The starting design is an antibody Fv that sits against the strands and adjoining loops of its target, a DUF4426 domain-containing protein from Metallibacterium.

Target: MRACVRSTLVALLLPFLPLTTLHAADAVKAQGYAIYYSAVATDTIPAQVAARHGLRRAADEGVVNISVMRGPDAARGTPVAATVRGAAYTLLGKRIALSFRAVDDAGMVYYLAALHIPRPDTLRFVLTVTPAGAAPIAVDFSRDFP

Starting design: VH: QVQLQESGPGLVKPSETLSLTCTVSGFSPSFNYDHWVRQAPGKGLEWLGVIDNRSNPKYNTPFTSRLTISVDTSKNQFSLKLSSVTAADTAVYYCARYEVLGDFHWGQGTLVTVSS VL: EIVLTQSPDFQSVTPKEKVTITCRASQSVGDNLHWYQQKPDQSPKLLIKHVSELASGIPSRFSGSGSGTDFTLTINSLEAEDAATYYCQQKNSPPITFGQGTKLEIK

Structure prediction before any mutation:
């Protein structure tokens, strides 16, 4: 995925996504960092990838993926260690706590948290990402799960 | 600081539609959830439903056939319509806004009486 | 639907005493359990969110504890202004439900 067309930079930061799809970056840029984020149902993840990360594939199971890069873009940036904390919130205001774990995949470091997806709903992810030696950066985004 | 105020008729005839509007003022974050709750005289609190700022509602099951909640973002308002009312729908009606990471903000409540 | 059962329904209490109100859920609500205070002719006021987190401006004599299905609101050293009806609320599963209420009066 790393060597895909120059416009596929997001695919290198999101190892769960197919190589053939140009993905527009979902990212927060602050303090010289780019923080790439995704939240998907695990049944959209290839079976070998889900098994490698201990994820149960189901439409009502989800995973949040956070990648922290320092540098000009995903293809030329350097992965950095970070602390990732936060929660997801349902339409009713239920707080779903997220436990992130670090994954080192051949020098690519990212952070995963699994959750149950209450369908149908819209989940708002309110996260704090603190790169090593830096101030906290807020990451706040929503995803529909019809 | 967010402020909420209910408005609408305080008297509704049986079989007609109860209609209330909640007007929201003050600063609010980019994402919030708007609720209707009622309280019959001398009774506890009963949740009616919620709507998000993209007009996706969720209703309490007994009300799904009679209740409509809507939002008008241009007026910073959300509304309640409850059809086919009976005396059992007499209550104080509250609007409330939930702001993620903030507090619930409640209106003052408005009494609606269902009577001939 | 998750039923919340509070205990007691009513309590007459001497000022400065410790008061304990319990809330039992018919199934687990995790930490999505909140406490409200309501005085006559007033809107409900949030006291405690997510079991134990004091809402803004709430005095430290109020505290909450518990998990899963069993929850407690505690008032350490009751004051006259604490005479009110107290409700627990869950937002874990729709519909949002409230306990039946606990009325506290001052002796």
């Amino acid at each position: 995925m790393r060597a895909c067309v120059r416009s596929t930079l997001v695919a290198l930061l999101l190892p769960f996504l197919p190589l053939t799809t140009l993905h527009a970056a979902d990212a927060v840029k602050a303090q010289g960092y780019a923080i790439y984020y995704s939240a998907v149902a695990t049944d959209t993840i290839p079976a070998q990838v889900a098994a490698r990360h201990g994820l149960r594939r189901a439409a009502d199971e989800g995973v949040v993926n956070i990648s922290v890069m320092r540098g000009p873009d995903a293809a030329r940036g350097t992965p950095v260690a970070a602390t990732v904390r936060g929660a997801a919130y349902t339409l009713l205001g239920k707080r779903i706590a997220l436990s992130f774990r670090a994954v080192d995949d051949a020098g690519m470091v990212y952070y995963l948290a699994a959750l149950h997806i209450p369908r149908p709903d819209t989940l708002r992810f309110v996260l704090t990402v603190t790169p090593a030696g830096a101030a906290p950066i807020a990451v706040d985004f929503s995803r529909d799960f019809p | 600081q967010v402020q909420l105020q209910e408005s609408g008729p305080g008297l509704v005839k049986p079989s007609e539609t109860l209609s209330l509007t909640c007007t929201v003022s003050g600063f609010s974050p980019s994402f919030n959830y708007d609720h209707w709750v009622r309280q019959a005289p001398g009774k506890g609190l009963e949740w009616l439903g919620v709507i998000d700022n993209r007009s996706n509602p969720k209703y309490n099951t007994p009300f799904t056939s009679r209740l409509t909640i809507s939002v008008d973002t241009s007026k910073n308002q959300f509304s309640l319509k409850l059809s086919s009312v009976t005396a059992a729908d007499t209550a104080v009606y509250y609007c409330a806004r939930y702001e993620v990471l903030g507090d619930f903000h409640w209106g003052q409540g408005t009494l609606v009486t269902v009577s001939s | 639907e998750i039923v919340l059962t509070q205990s007691p329904d009513f309590q007459s209490v001497t000022p400065k005493e410790k008061v304990t109100i319990t809330c039992r859920a018919s199934q687990s609500v995790g930490d999505n359990l909140h406490w409200y205070q309501q005085k006559p002719d007033q809107s409900p006021k949030l006291l405690i969110k997510h079991v134990s987190e004091l809402a803004s401006g709430i005095p430290s004599r109020f505290s909450g504890s518990g998990s899963g299905t069993d929850f407690t609101l505690t008032i350490n050293s009751l004051e006259a202004e604490d005479a009110a009806t107290y409700y627990c609320q869950q937002k874990n599963s729709p519909p949002i439900t409230f306990g039946q209420g606990t009325k506290l009066e001052i002796k």

Numbering is sequential along each chain, and binder residues are marked VH or VL. Target Leu91 and Leu92 nestle among VH Tyr33, Trp47, Asp52 and Lys58 and VL Pro94 and Ile96. The VL loops hold target Lys94 and Arg95, VH Phe31 lies against target Arg124, and VH Arg54 forms a salt bridge with target Asp144.

Every structure and outcome here comes from a computational model, with nothing measured in a lab. Each trial modifies the incumbent, the best design so far.

## Trial 1

What happens with VH Arg54Lys and VL Asn32Ser together?

Result: By the model, the variant is far less likely to bind, and the incumbent stays. VH Arg54 pairs with target Asp144, while VL Asn32 rests against target Lys94 and hydrogen-bonds to the Arg95 backbone. The shorter replacements may fail to reach these partners, but the variant cannot be placed reliably, and this trial does not separate their effects.

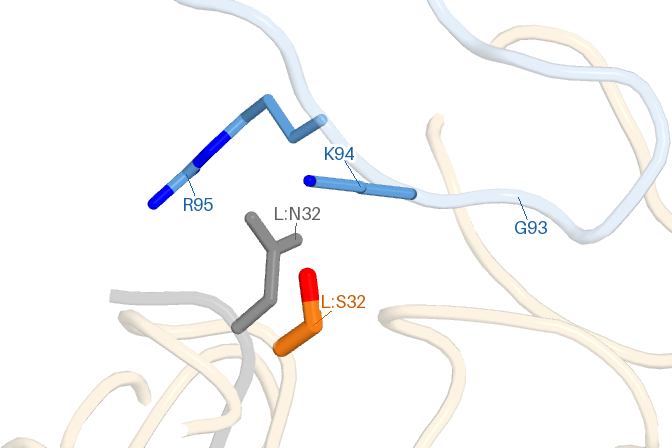
VL Asn32Ser beside target Gly93, Lys94 and Arg95, with the old side chain gray, the new one orange and target residues blue. Throughout, dashed lines are the polar contacts of just the one model drawn; the discussion ignores those that don't recur across predictions.

## Trial 2

How does VL Asn32Ser fare alongside VH Ser30Gln and VL Asn92Leu?

Result: Binding is predicted to be far less likely, so the set is dropped. VH Ser30 only grazes target Arg124, but VL Asn92 makes a hydrogen bond to target Lys94 that a leucine side chain cannot. With no dependable structure, suspicion falls on that bond and on the recurring VL Asn32Ser.

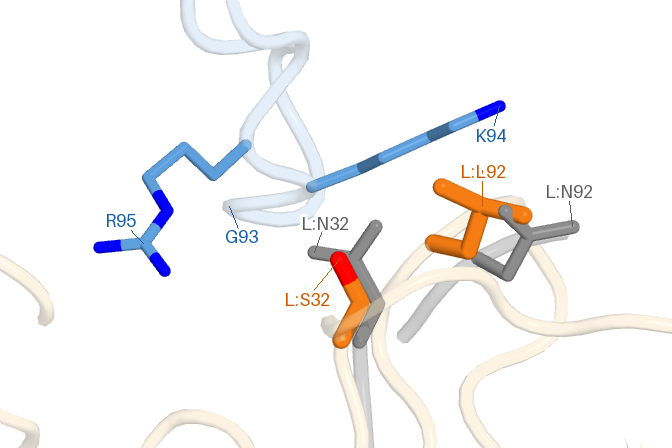
VL Asn32Ser and Asn92Leu, laid onto the incumbent's pose, near target Gly93, Lys94 and Arg95.

## Trial 3

What does VL Asn32Ser do alone?

Result: The model again finds the design far less likely to bind, and it is discarded. This substitution could therefore account for both earlier losses. No clear pose emerges, but serine plausibly lacks the length that lets asparagine engage target Lys94 and the Arg95 backbone.

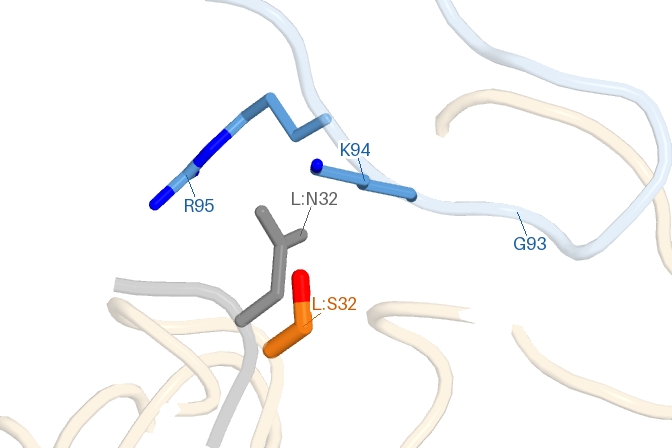
VL Asn32Ser with target Gly93, Lys94 and Arg95.

## Trial 4

What follows from removing a hydroxyl with VH Tyr98Phe?

Result: The variant is about as likely to bind, by the model, and the incumbent remains. The ring still meets target Gly93 and adds Tyr89, while VH Tyr33 gains a hydrogen bond to the target Thr122 backbone. The hydroxyl seems dispensable, and the added contacts bring no evident advantage.

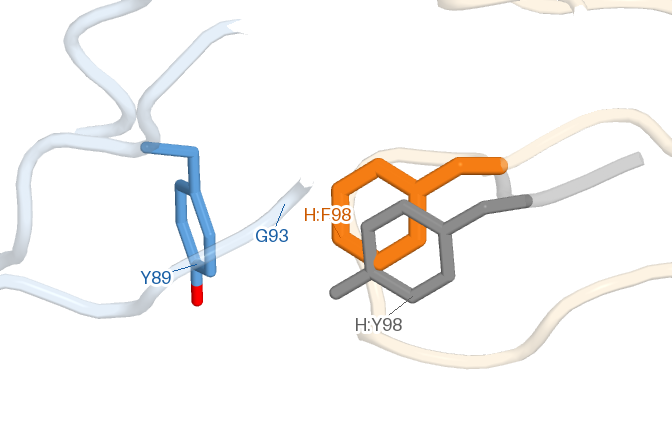
VH Tyr98Phe with target Tyr89 and Gly93.

## Trial 5

How does the design respond to VH Asn56Gly?

Result: It is less likely to bind in the prediction, so asparagine stays. VH Asn56 only brushes target Leu91 and Thr122, and the variant's placement is uncertain, so contacts do not explain the loss. Glycine may make the loop too flexible.

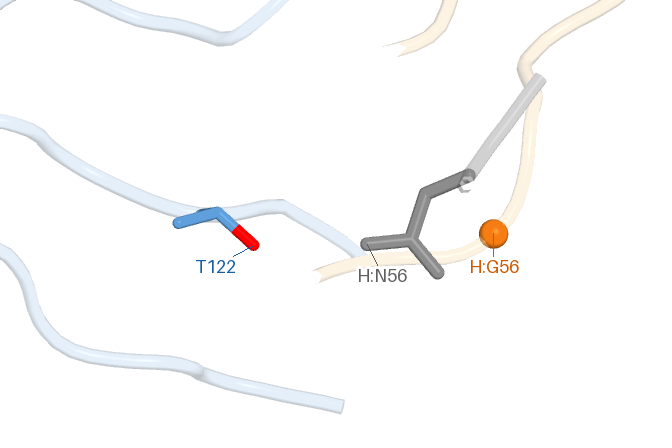
VH Asn56Gly near target Thr122.

## Trial 6

What is the effect of VL His50Trp?

Result: The model makes binding far less likely, and histidine is retained. VL His50 lies against target Arg95, which also forms salt bridges with VL Asp31 and Glu53. Tryptophan may be too bulky for this polar cluster, though there is no trustworthy pose to confirm it.

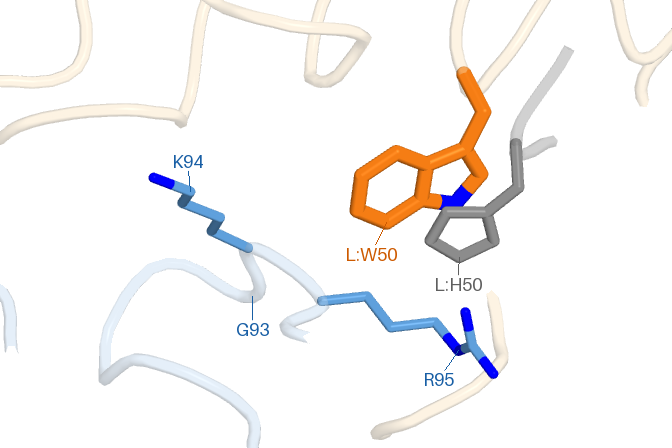
VL His50Trp with target Gly93, Lys94 and Arg95.

## Trial 7

What comes of pairing VL Asn32Asp with VL Lys91Trp?

Result: The predicted likelihood of binding is about unchanged, and neither is kept. VL Asp32 gives up the bond to the target Arg95 backbone but forms a salt bridge with Lys94. VL Trp91 presses against target Leu92 and Lys94, which the lysine hardly reached.

The pose shifts, adding packing by VH Phe31 and Tyr33 but losing the VH Arg54 and VL Asp31 salt bridges and VH Leu101's contact with target Val126. Gains and losses appear to cancel.

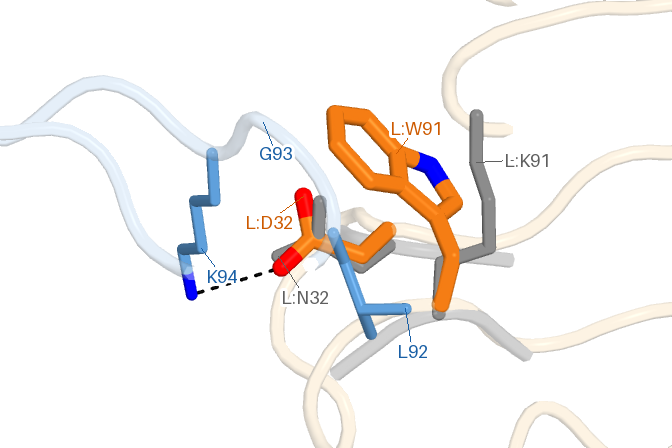
VL Lys91Trp and Asn32Asp near target Leu92, Gly93 and Lys94, with the old binder laid onto the new pose.

## Trial 8

How do VH Val100Trp, VL His50Glu and VL Asn92Ile fare together?

Result: This combination is far less likely to bind, by the model, and is set aside. In the incumbent, VH Val100 touches target Tyr89 and Arg124, VL His50 meets target Arg95, and VL Asn92 hydrogen-bonds to target Lys94. Crowding or lost polar contacts could be responsible, but the variant has no settled pose and no substitution can be singled out.

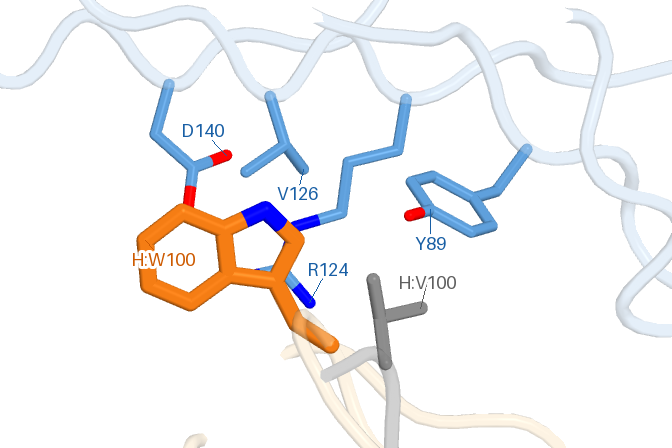
VH Val100Trp, laid onto the incumbent's pose, among target Tyr89, Arg124, Val126 and Asp140.

## Trial 9

What do the acidic substitutions VH Ser30Asp and VL His50Asp do?

Result: They leave the design less likely to bind, according to the model, and both are dropped. The original residues sit by target Arg124 and Arg95 respectively, so acids look complementary, yet no reliable complex is predicted. Perhaps the histidine ring's fit matters more than added charge, although either substitution could be at fault.

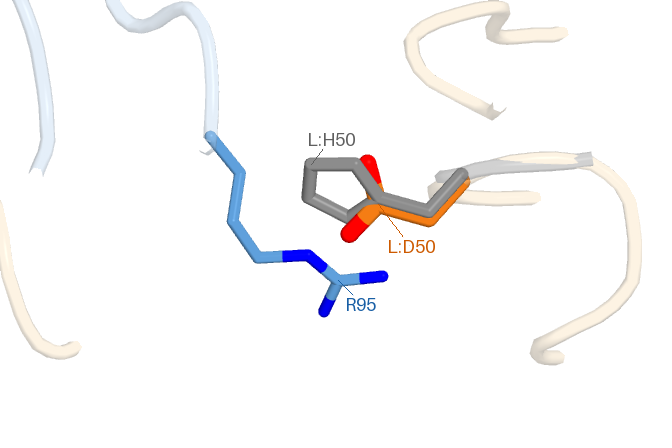
VL His50Asp, laid onto the incumbent's pose, beside target Arg95.

## Trial 10

What happens with VH Phe31Arg, VH Leu101Val and VL Glu53Ser?

Result: The model finds binding about equally likely, so the starting design remains the incumbent. VH Arg31 preserves the packing and backbone hydrogen bond with target Arg124 and adds a hydrogen bond to Ser142. VH Val101 still reaches target Val126. However, VL Ser53 loses the salt bridge to target Arg95, and VH Lys58 leaves target Leu91, possibly offsetting the gain.

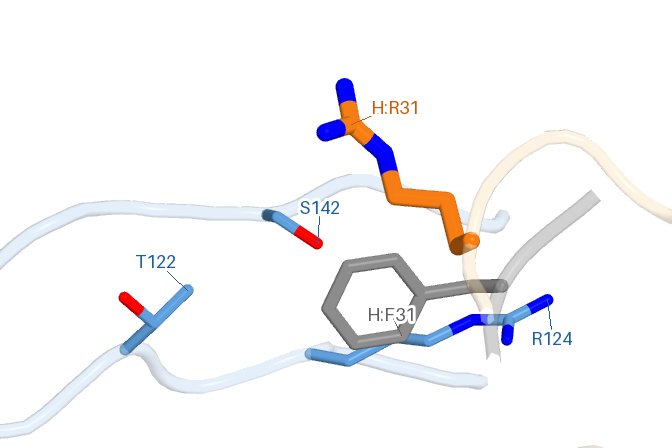
VH Phe31Arg with target Thr122, Arg124 and Ser142.

## Trial 11

What is the effect of VL Pro94Asn?

Result: The variant is more likely to bind, by the model, and becomes the incumbent. Proline sat against target Leu92, whereas asparagine only skims it. Elsewhere, VH Asn56 gains a hydrogen bond to target Thr122 and VH Lys58 gains one to the target Pro120 backbone, while VH Tyr98 leaves target Gly93. Removing the rigid proline may let the neighboring VH loop settle more favorably.

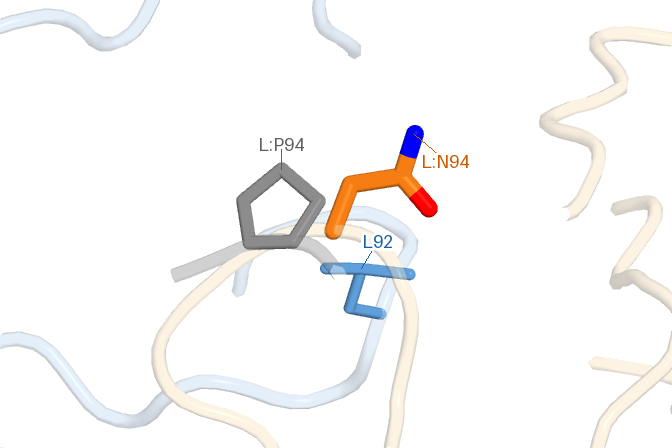
VL Pro94Asn beside target Leu92.

## Trial 12

With VL Asn94 in place, how do VH Phe31Arg, VH Leu101Ile and VL Ser93Asp fare?

Result: Binding becomes more likely in the model, and all three are carried forward. In the previous incumbent, VH Phe31 spans target Arg124, Asp140, Phe141 and Ser142. Arginine covers less of this patch but adds a salt bridge and a backbone hydrogen bond with target Asp140, which may outweigh the nearby like charge of Arg124.

VH Ile101 keeps the contact with target Val126, and VL Asp93, like serine, scarcely meets target Leu92. The credit belongs to the set.

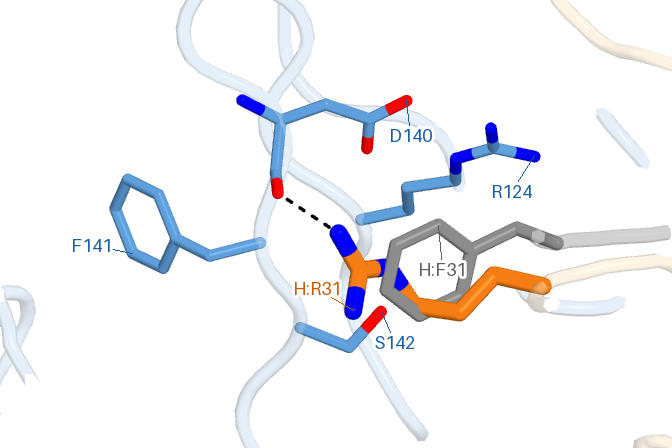
VH Phe31Arg with target Arg124, Asp140, Phe141 and Ser142.

## Trial 13

What follows from VH Asp52Tyr, VH Lys58Val and VL His50Asp?

Result: The design is predicted to be less likely to bind, and the incumbent holds. VH Tyr52 keeps contact with target Leu91, adds Thr122 and hydrogen-bonds to Ser142. But VH Val58 loses target Leu92 and the Pro120 bond, and VL Asp50 hardly reaches target Arg95.

VL Lys91 gains a bond to the target Gly93 backbone, while the VH Arg54 salt bridge and some packing by VH Arg31 and Val100 disappear. Together, the losses seem to dominate.

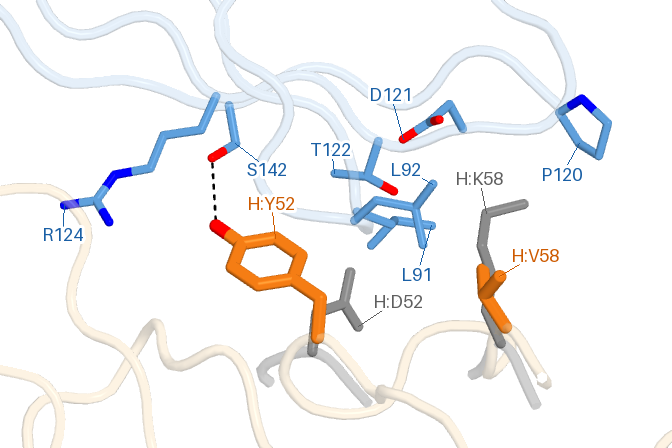
VH Lys58Val and Asp52Tyr with target residues including Leu91, Leu92, Pro120, Thr122 and Ser142.

## Trial 14

What do VH Arg31Tyr and VL Lys91Ile do together?

Result: By the model, this variant is more likely to bind, and it takes over as incumbent. VH Tyr31 gives up arginine's polar bonds to lie across target Arg124, Asp140, Phe141 and Ser142. VL Ile91 fits against target Gly93, which lysine only grazed, while VH Val100 loses target Arg124. Both substitutions remove positive charge near basic target residues, which may help, but neither is tested alone.

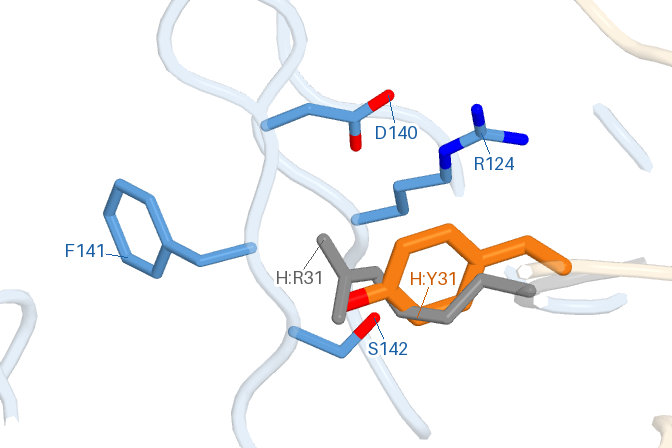
VH Arg31Tyr with target Arg124, Asp140, Phe141 and Ser142.

## What the target wants

The best design overall comes from trial 14: VH: QVQLQESGPGLVKPSETLSLTCTVSGFSPSYNYDHWVRQAPGKGLEWLGVIDNRSNPKYNTPFTSRLTISVDTSKNQFSLKLSSVTAADTAVYYCARYEVIGDFHWGQGTLVTVSS VL: EIVLTQSPDFQSVTPKEKVTITCRASQSVGDNLHWYQQKPDQSPKLLIKHVSELASGIPSRFSGSGSGTDFTLTINSLEAEDAATYYCQQINDNPITFGQGTKLEIK

It carries VH Phe31Tyr and Leu101Ile with VL Lys91Ile, Ser93Asp and Pro94Asn. The model is confident in its interface and finds it far more likely to bind than the start.

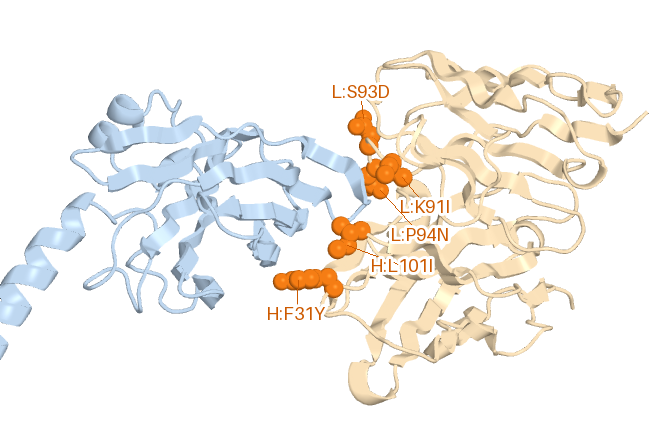
The final complex, with the target pale blue, the binder pale orange and side chains that differ from the start as orange spheres.

The predictions favor enclosing target Leu91 and Leu92 with aromatic and aliphatic groups from VH Tyr33, Trp47 and Val50 and VL Ile96, flanked by VH Asp52 and Lys58. Branched hydrophobic residues at VH 100, VH 101 and VL 91 suit target Tyr89, Val126 and Gly93 respectively, and VH Tyr31 covers the patch around target Arg124.

Around target Lys94 and Arg95, they favor polar partners: VL Asn32, His50 and Asn92, with acidic VL Asp31 and Glu53. Long basic side chains at VH 54 and 58 reach target Asp144 and the Pro120 backbone, and asparagine is preferred to proline at VL 94.

The clearest predicted liabilities are serine at VL 32, tryptophan at VL 50 and glycine at VH 56. Acids at VL 50 also look best avoided, though they appear only in combinations.